Engineer: The target is a DUF4375 domain-containing protein from Natranaerovirga pectinivora.

Target sequence: MDIHELYLKKFTSSETGFDYVMWAISEVEKGLNNISSFELSSLGREANYFEALELFNVLLIQGFVSIPSQKECHLYNGMKICKSILLNKENLFKKAYELFDVCIELEYDSDLMDWYWISEDIDALKYDMNTSKLDYETIEADIIEKANKFLESYKSIYPN

Our starting 63-residue minibinder: MPELSPSQIFFFRRASKSADHVLAEARKAGETEEGRAEARAILRDYHDEYGLDFDYSDFDLDD

Predicted complex (target, then binder):
């Protein structure tokens, strides 16, 4: 579990003790060499939430964890969706709606408004209100184009 | 009780998205004392602009 995914859950108080364990396992695999991270990674699926959180807080205090902003977490999620669009061109309308959700979460940030307008185009086609000559292929090509634009704009946030 | 037609769903969704967007813009403007007049203007402009596509007689955009 990536730190941005963990903090999306944490900002909504939906994270579990196992989420911290999965985060620690991932970080140890990437080379985090700290006794608290080894202990956290070892707690297993039934990890006590408060025990896991305490170990995570030790790592945070010691400077092994950088807390991402809420904006960074939503942009990371958006980048993950865009990579999925480019990896396979399936469920593109569903993924475009998910990116519109990112736009909403970032309070209609101007850099994300492409997804607002794409959601309008999909709605027009879906509900048979397409007065323009939009078709499935035209909208899908736009989704792919905007996914590339998004990845290029925000690649510094997504970990390599 | 009444089921919505596809066109009714489309217009409801479009109106909901547009209203939510305008409210977000007004909220951002109104975060400062200086921006409160701009926030009111944003809400008033929305009311004036969308009267033709939606029945906004049920929405009070005066704040």
């Amino acid at each position: 579990m990536d730190i941005h995914e963990l903090y999306l859950k944490k900002f909504t108080s939906s994270e579990t003790g196992f989420d911290y364990v999965m985060w620690a396992i991932s970080e140890v695999e990437k080379g985090l060499n700290n006794i608290s991270s080894f202990e956290l990674s070892s707690l297993g699926r039934e990890a006590n939430y408060f025990e896991a959180l305490e170990l995570f807080n030790v790592l945070l205090i010691q400077g092994f964890v950088s807390i991402p902003s809420q904006k960074e977490c939503h942009l990371y999620n958006g980048m993950k969706i865009c990579k999925s669009i480019l990896l396979n061109k399936e469920n593109l309308f569903k993924k475009a709606y998910e990116l519109f959700d990112v736009c909403i979460e970032l309070e209609y940030d101007s850099d994300l408004m492409d997804w607002y307008w794409i959601s309008e185009d999909i709605d027009a086609l879906k509900y048979d209100m397409n007065t323009s000559k939009l078709d499935y292929e035209t909208i899908e090509a736009d989704i792919i184009e905007k996914a590339n634009k998004f990845l290029e704009s925000y690649k510094s946030i997504y970990p390599n | 009780m009444p089921e919505l037609s596809p066109s009714q769903i489309f217009f409801f969704r479009r109106a909901s998205k547009s209203a939510d967007h305008v409210l977000a813009e007004a909220r951002k403007a109104g975060e400062t004392e200086e921006g409160r007049a701009e926030a009111r203007a944003i809400l008033r402009d929305y009311h004036d602009e969308y009267g033709l596509d939606f029945d906004y007689s049920d929405f009070d955009l005066d704040d």

What is the site like?

Analyst: It is mostly helical, with aromatics such as Tyr108, Tyr116 and Tyr127, two methionines, and acids including Glu107, Glu120 and Asp123. The binder meets it with its first helix. The structures and every effect on binding are computational predictions, not measurements.

Engineer: The first mutant has Ile9Ala and Arg14Trp. The binder's Ile9 rests against the target's Tyr127, and Arg14 against Glu120. What happens?

Analyst: Computed binding drops sharply, with no reliable placement of the binder. Alanine offers less greasy surface and tryptophan removes a positive charge beside an acid; either could be responsible.

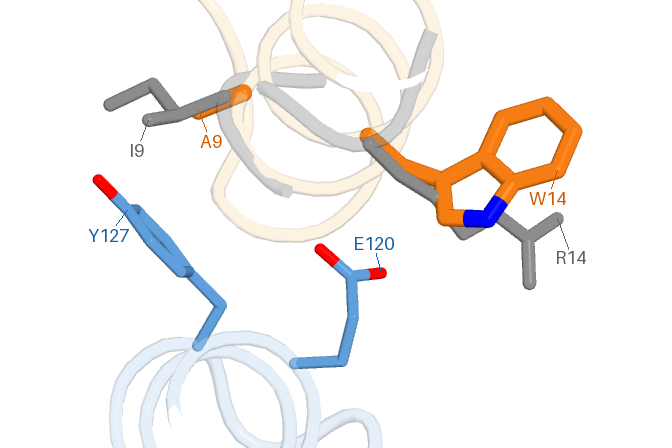
Ile9Ala and Arg14Trp near Glu120 and Tyr127, with old side chains gray, new ones orange and target residues blue. The close-ups each come from a single predicted structure, whose polar contacts are dashed; the text follows the consensus of the predictions, so the two can differ.

Engineer: What about Phe10Tyr with Ser18Asn? Phe10 nestles among the target's Asp123, Ala124, Tyr127 and Met129, while Ser18 grazes Tyr116.

Analyst: The mutant falls far behind in the prediction, and its docking is uncertain. A hydroxyl may suit Phe10's niche poorly, though Asn18 could also contribute.

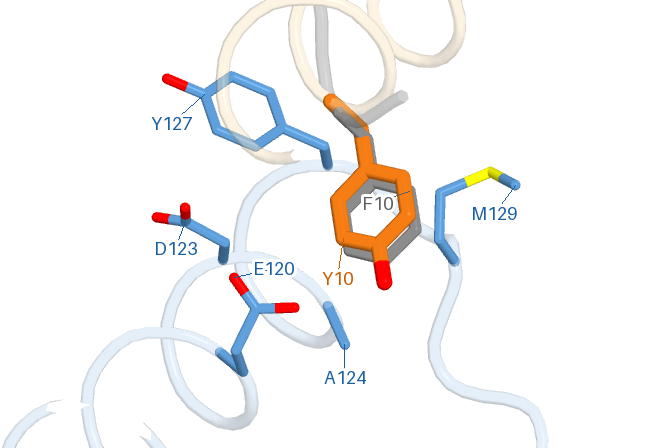
Phe10Tyr among target residues including Asp123, Ala124, Tyr127 and Met129.

Engineer: And Arg14Lys alone, beside the target's Glu120?

Analyst: Computed binding is essentially unchanged, so we keep arginine. Lysine forms a salt bridge with Glu120, suggesting either positive side chain serves.

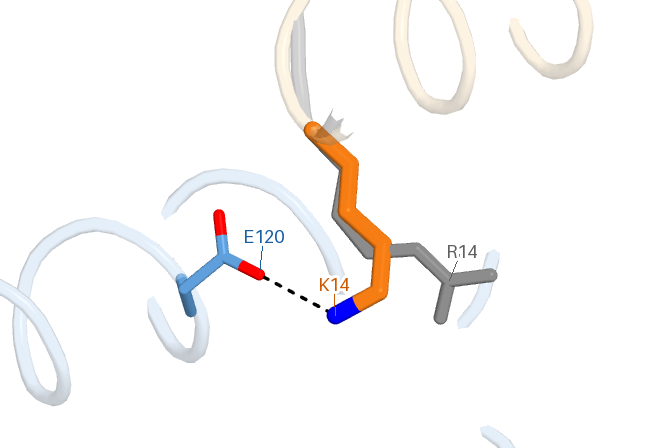
Arg14Lys beside the target's Glu120.

Engineer: Next is Lys17Glu. Lys17 touches the target's Phe100 and Tyr116, hydrogen-bonds to Ser119, and forms salt bridges with Glu120 and Asp123.

Analyst: That is predicted to weaken binding greatly, leaving no dependable pose. A negative charge between two acids probably turns attraction into repulsion.

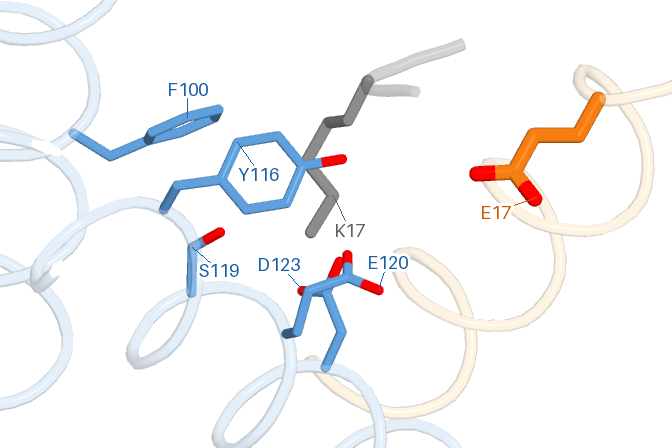
Lys17Glu laid onto the earlier pose, with the target's Phe100, Tyr116, Ser119, Glu120 and Asp123.

Engineer: How does Phe10Leu fare, in the niche by the target's Tyr127 and Met129?

Analyst: It underperforms badly in silico, and the binder's position becomes unclear. Leucine is hydrophobic too, so the niche seems to need the ring's size or flat shape.

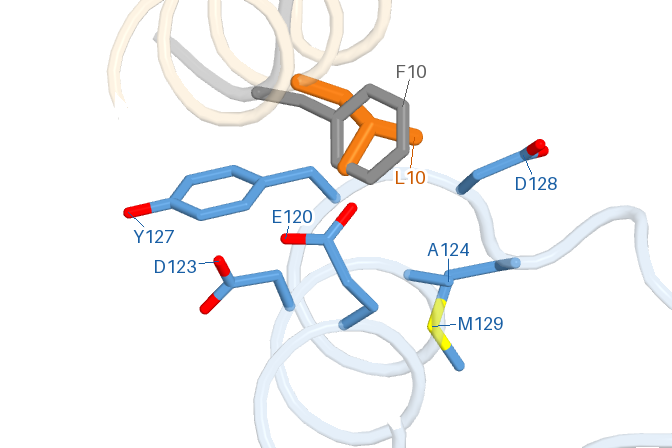
Phe10Leu among target residues including Ala124, Tyr127 and Met129.

Engineer: What about Pro6Glu? The proline leans on the target's Tyr127.

Analyst: The modelled interface deteriorates severely, with no trustworthy arrangement. The target's nearby Asp128 may repel the glutamate.

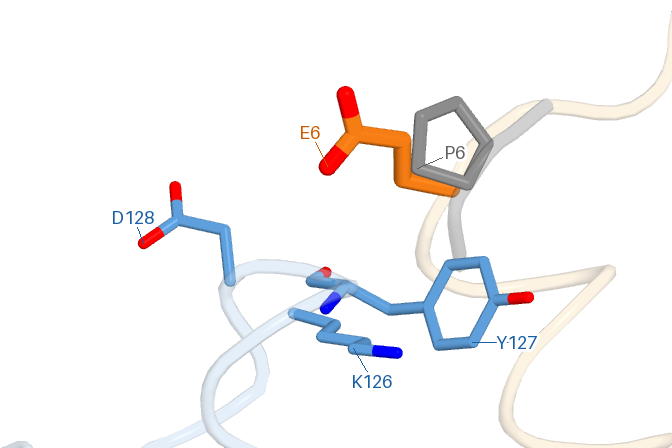
Pro6Glu near the target's Lys126, Tyr127 and Asp128.

Engineer: Now Arg14Ile with Lys17Asn. Both original residues meet the target's Glu120, and Lys17 also pairs with Asp123.

Analyst: Computed binding goes far down, and no convincing complex emerges. Removing two positive charges from an acidic patch is a plausible cause, but their shares can't be separated.

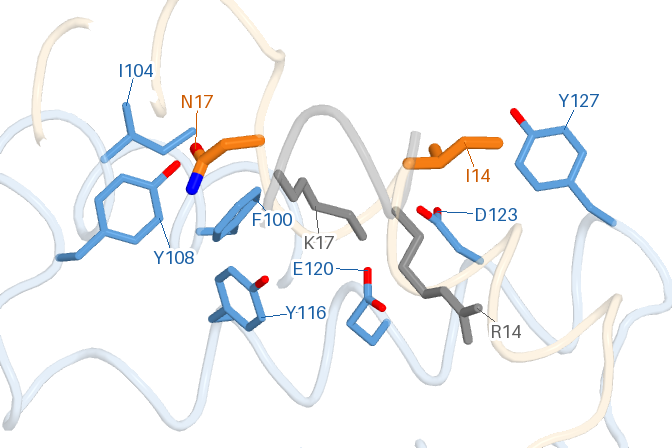
Arg14Ile and Lys17Asn laid onto the earlier pose, near target residues including Tyr116, Glu120 and Asp123.

Engineer: Suppose Phe10Leu comes with Arg27Asp. Phe10 fills its niche, while Arg27 has no lasting target contact.

Analyst: This comes out far behind in the prediction, again without a settled pose. Leu10 alone does likewise, so we learn little about Asp27.

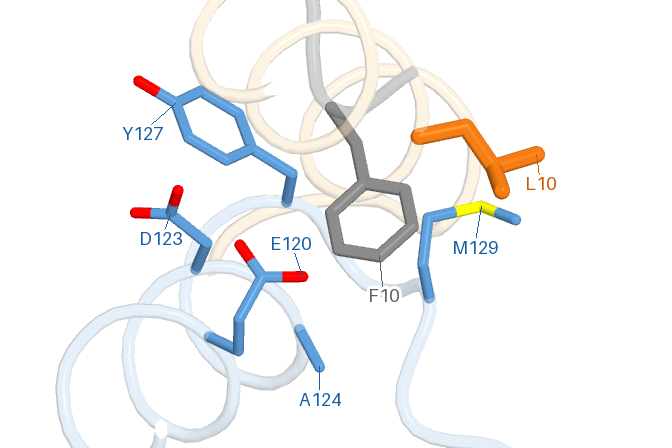
Phe10Leu laid onto the earlier pose, near target residues including Ala124, Tyr127 and Met129.

Engineer: And Ile9Phe with Arg27Met? Of the originals, only Ile9 steadily touches the target, at Tyr127.

Analyst: The pair is predicted to weaken binding markedly, and the docking is doubtful. The ring might crowd Tyr127, or losing Arg27's charge might matter against this acidic target.

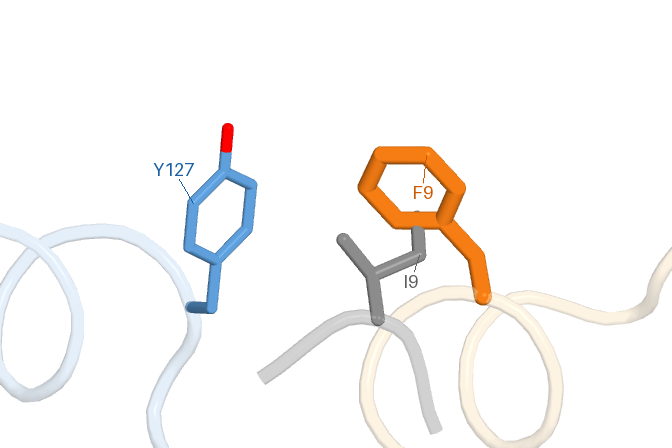
Ile9Phe beside the target's Tyr127.

Engineer: Next come Pro6Asn and His21Phe. Pro6 meets the target's Tyr127, and His21 lies against Tyr108, Met113 and Tyr116.

Analyst: The modelled interface improves, and this becomes the working design. Asn6 keeps the Tyr127 contact and adds a hydrogen bond to Asp128. Phe21 retains Tyr108 and Met113 but loses Tyr116. A neutral amide plausibly suits the acid, and a nonpolar ring the greasy patch, but neither swap can take sole credit.

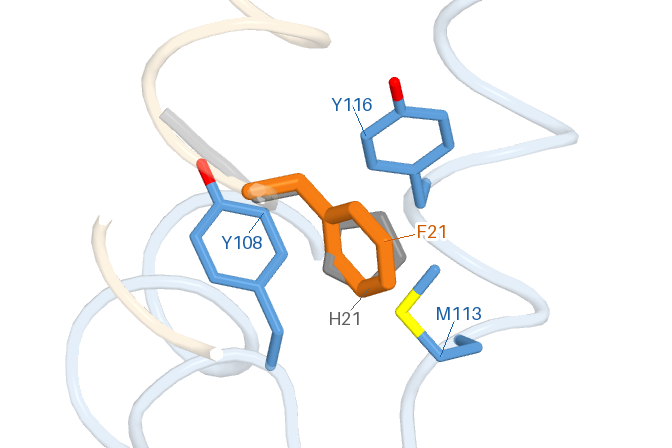
His21Phe with the target's Tyr108, Met113 and Tyr116.

Engineer: On that design, what does Phe12Glu do? Phe12 makes no consistent target contact.

Analyst: Computed binding holds about level, and the swap isn't kept. Glu12 also stays clear of the target, which probably explains the tolerance.

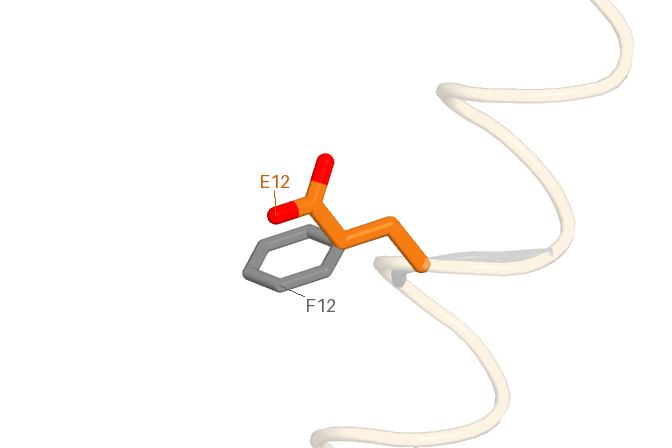
Phe12Glu, with no target residue close enough to draw.

Engineer: What about Arg13Met with Lys28Arg? Arg13 touches the target's Tyr127 and forms a salt bridge with Asp123; Lys28 hydrogen-bonds to Glu107's backbone.

Analyst: The mutant underperforms heavily in silico and cannot be placed reliably. Methionine can't form that salt bridge, making it the likelier cause, though Arg28 isn't tested alone.

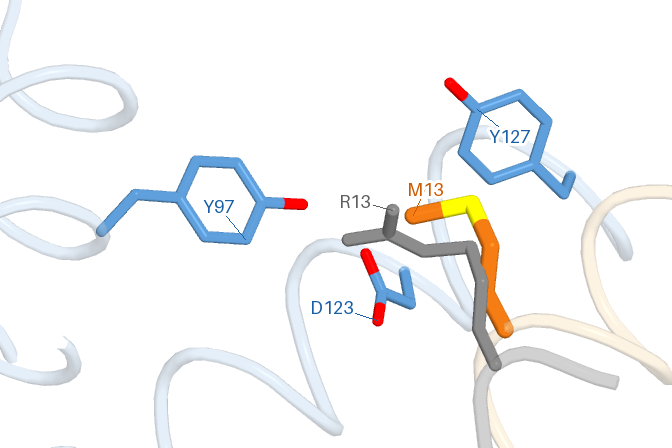
Arg13Met near the target's Tyr97, Asp123 and Tyr127.

Engineer: And Lys17Tyr, where lysine reaches both the target's aromatics and its Glu120 and Asp123?

Analyst: Computed binding plunges, with no credible pose. Despite the aromatic neighbours, the position seems to need a slender, positive side chain, which fits the glutamate and asparagine mutants too.

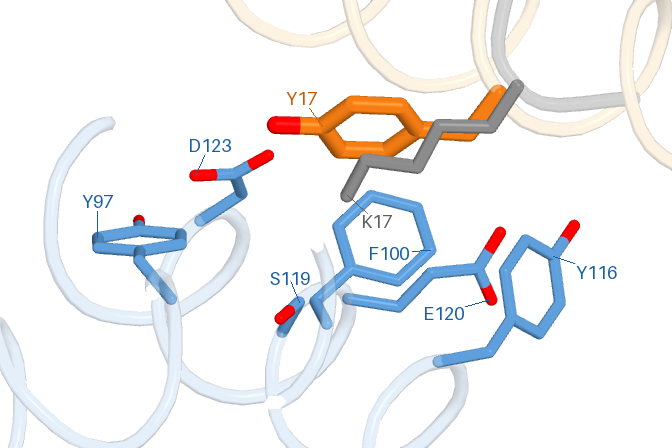
Lys17Tyr among target residues including Phe100, Tyr116, Glu120 and Asp123.

Engineer: What does Ser7Gly do? The serine touches the target's Met129.

Analyst: The prediction is much the same, so serine stays. Glycine only brushes Tyr127 and Met129, suggesting this side chain contributes little.

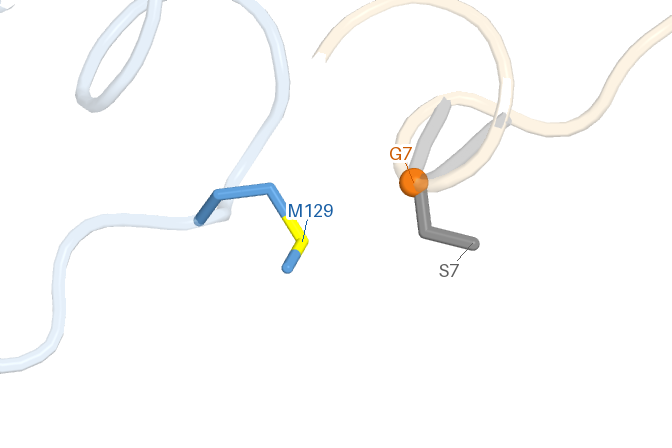
Ser7Gly beside the target's Met129.

Engineer: Now Ala24Val. The alanine sits against the target's Tyr108.

Analyst: It is predicted to strengthen binding substantially and joins the working design. Valine touches Glu107 as well as Tyr108, its extra methyl groups probably filling spare room. Elsewhere, the binder's Arg14 shifts from simple contact with Glu120 to a salt bridge.

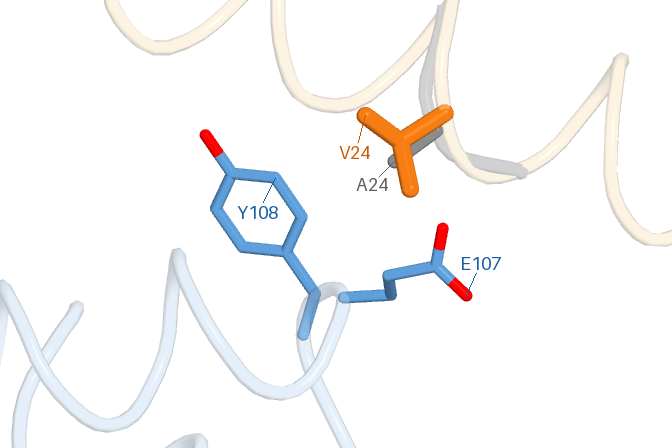
Ala24Val with the target's Glu107 and Tyr108.

Engineer: What about Phe10Tyr with Arg27Asn? Phe10 occupies its usual niche, and in this working design Arg27 forms a salt bridge with the target's Glu107.

Analyst: The mutant comes out behind in the prediction. Tyr10 keeps all of phenylalanine's partners, so the hydroxyl can fit here. Asn27 loses hold of Glu107, and Arg14's bridge to Glu120 disappears. Those lost charge pairs may explain the decline, though a cost from tyrosine remains possible.

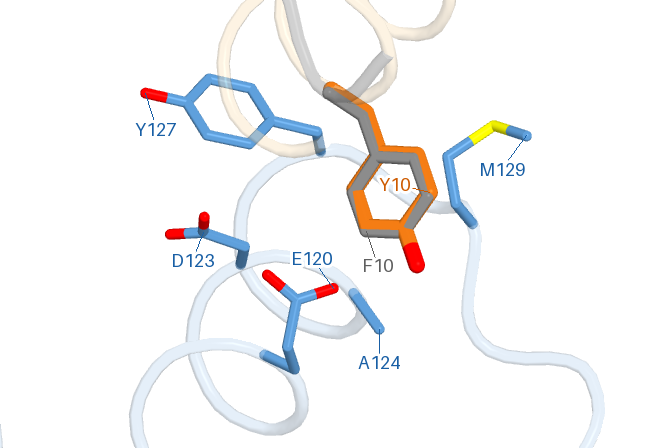
Phe10Tyr near target residues including Asp123, Ala124, Tyr127 and Met129.

Engineer: And Asn6Pro with Phe21Lys? Asn6 touches the target's Tyr127 and hydrogen-bonds to Asp128; Phe21 meets Tyr108 and Met113.

Analyst: The modelled interface deteriorates greatly. Pro6 keeps Tyr127 but lacks the hydrogen bond, Lys21 touches Tyr108, Met113 and Tyr116, and Arg14 loses its salt bridge. Since proline works in the starting design, I suspect the charge in a greasy patch, but the swaps aren't separated.

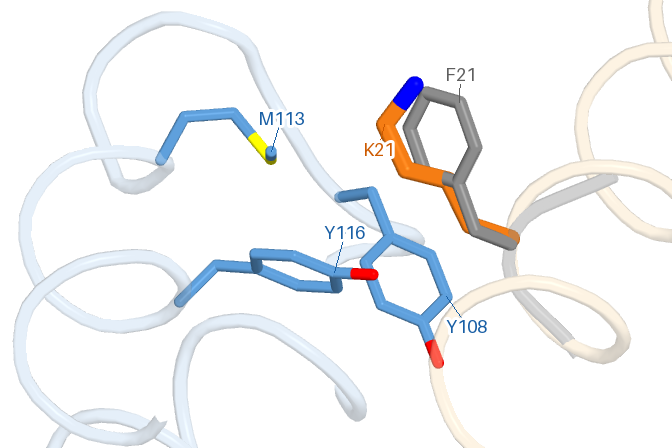
Phe21Lys with the target's Tyr108, Met113 and Tyr116.

Engineer: Which design is best overall?

Analyst: The one carrying Pro6Asn, His21Phe and Ala24Val. It comes out far ahead of the start in the prediction, with a confidently modelled interface.

Final sequence: MPELSNSQIFFFRRASKSADFVLVEARKAGETEEGRAEARAILRDYHDEYGLDFDYSDFDLDD

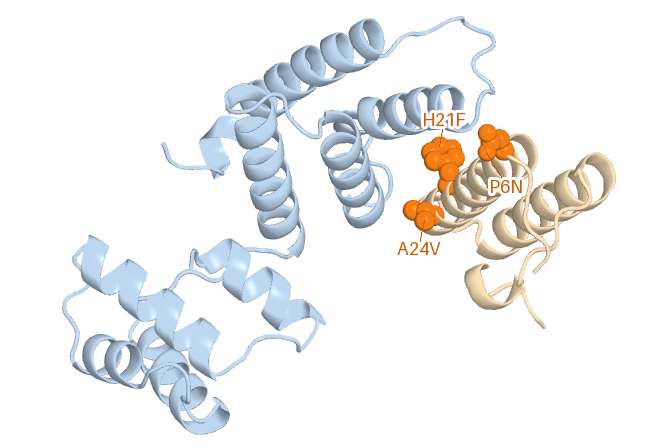
The final complex, target pale blue and binder pale orange, with side chains that differ from the start as orange spheres.

Engineer: So what does this target want from a binder?

Analyst: The predictions favor a helix with a positive middle and hydrophobic contacts on either side. Centrally, Lys17 and Arg13 engage the target's Glu120 and Asp123, helped by arginine or lysine at 14.

Toward one end, they favor Phe10 and Ile9 against the target's Tyr127, with Asn6 reaching Asp128. Toward the other, they favor Val24 and Phe21 against Tyr108, with Arg27 and Lys28 holding Glu107. The evidence is clearest for Phe10, Lys17 and Val24, each probed by single swaps. Positions 7 and 12 look tolerant.

The predictions argue against glutamate at 6 or 17, tyrosine at 17 and leucine at 10. Paired swaps also caution against removing positive charges that face the target's acids, or putting lysine at 21.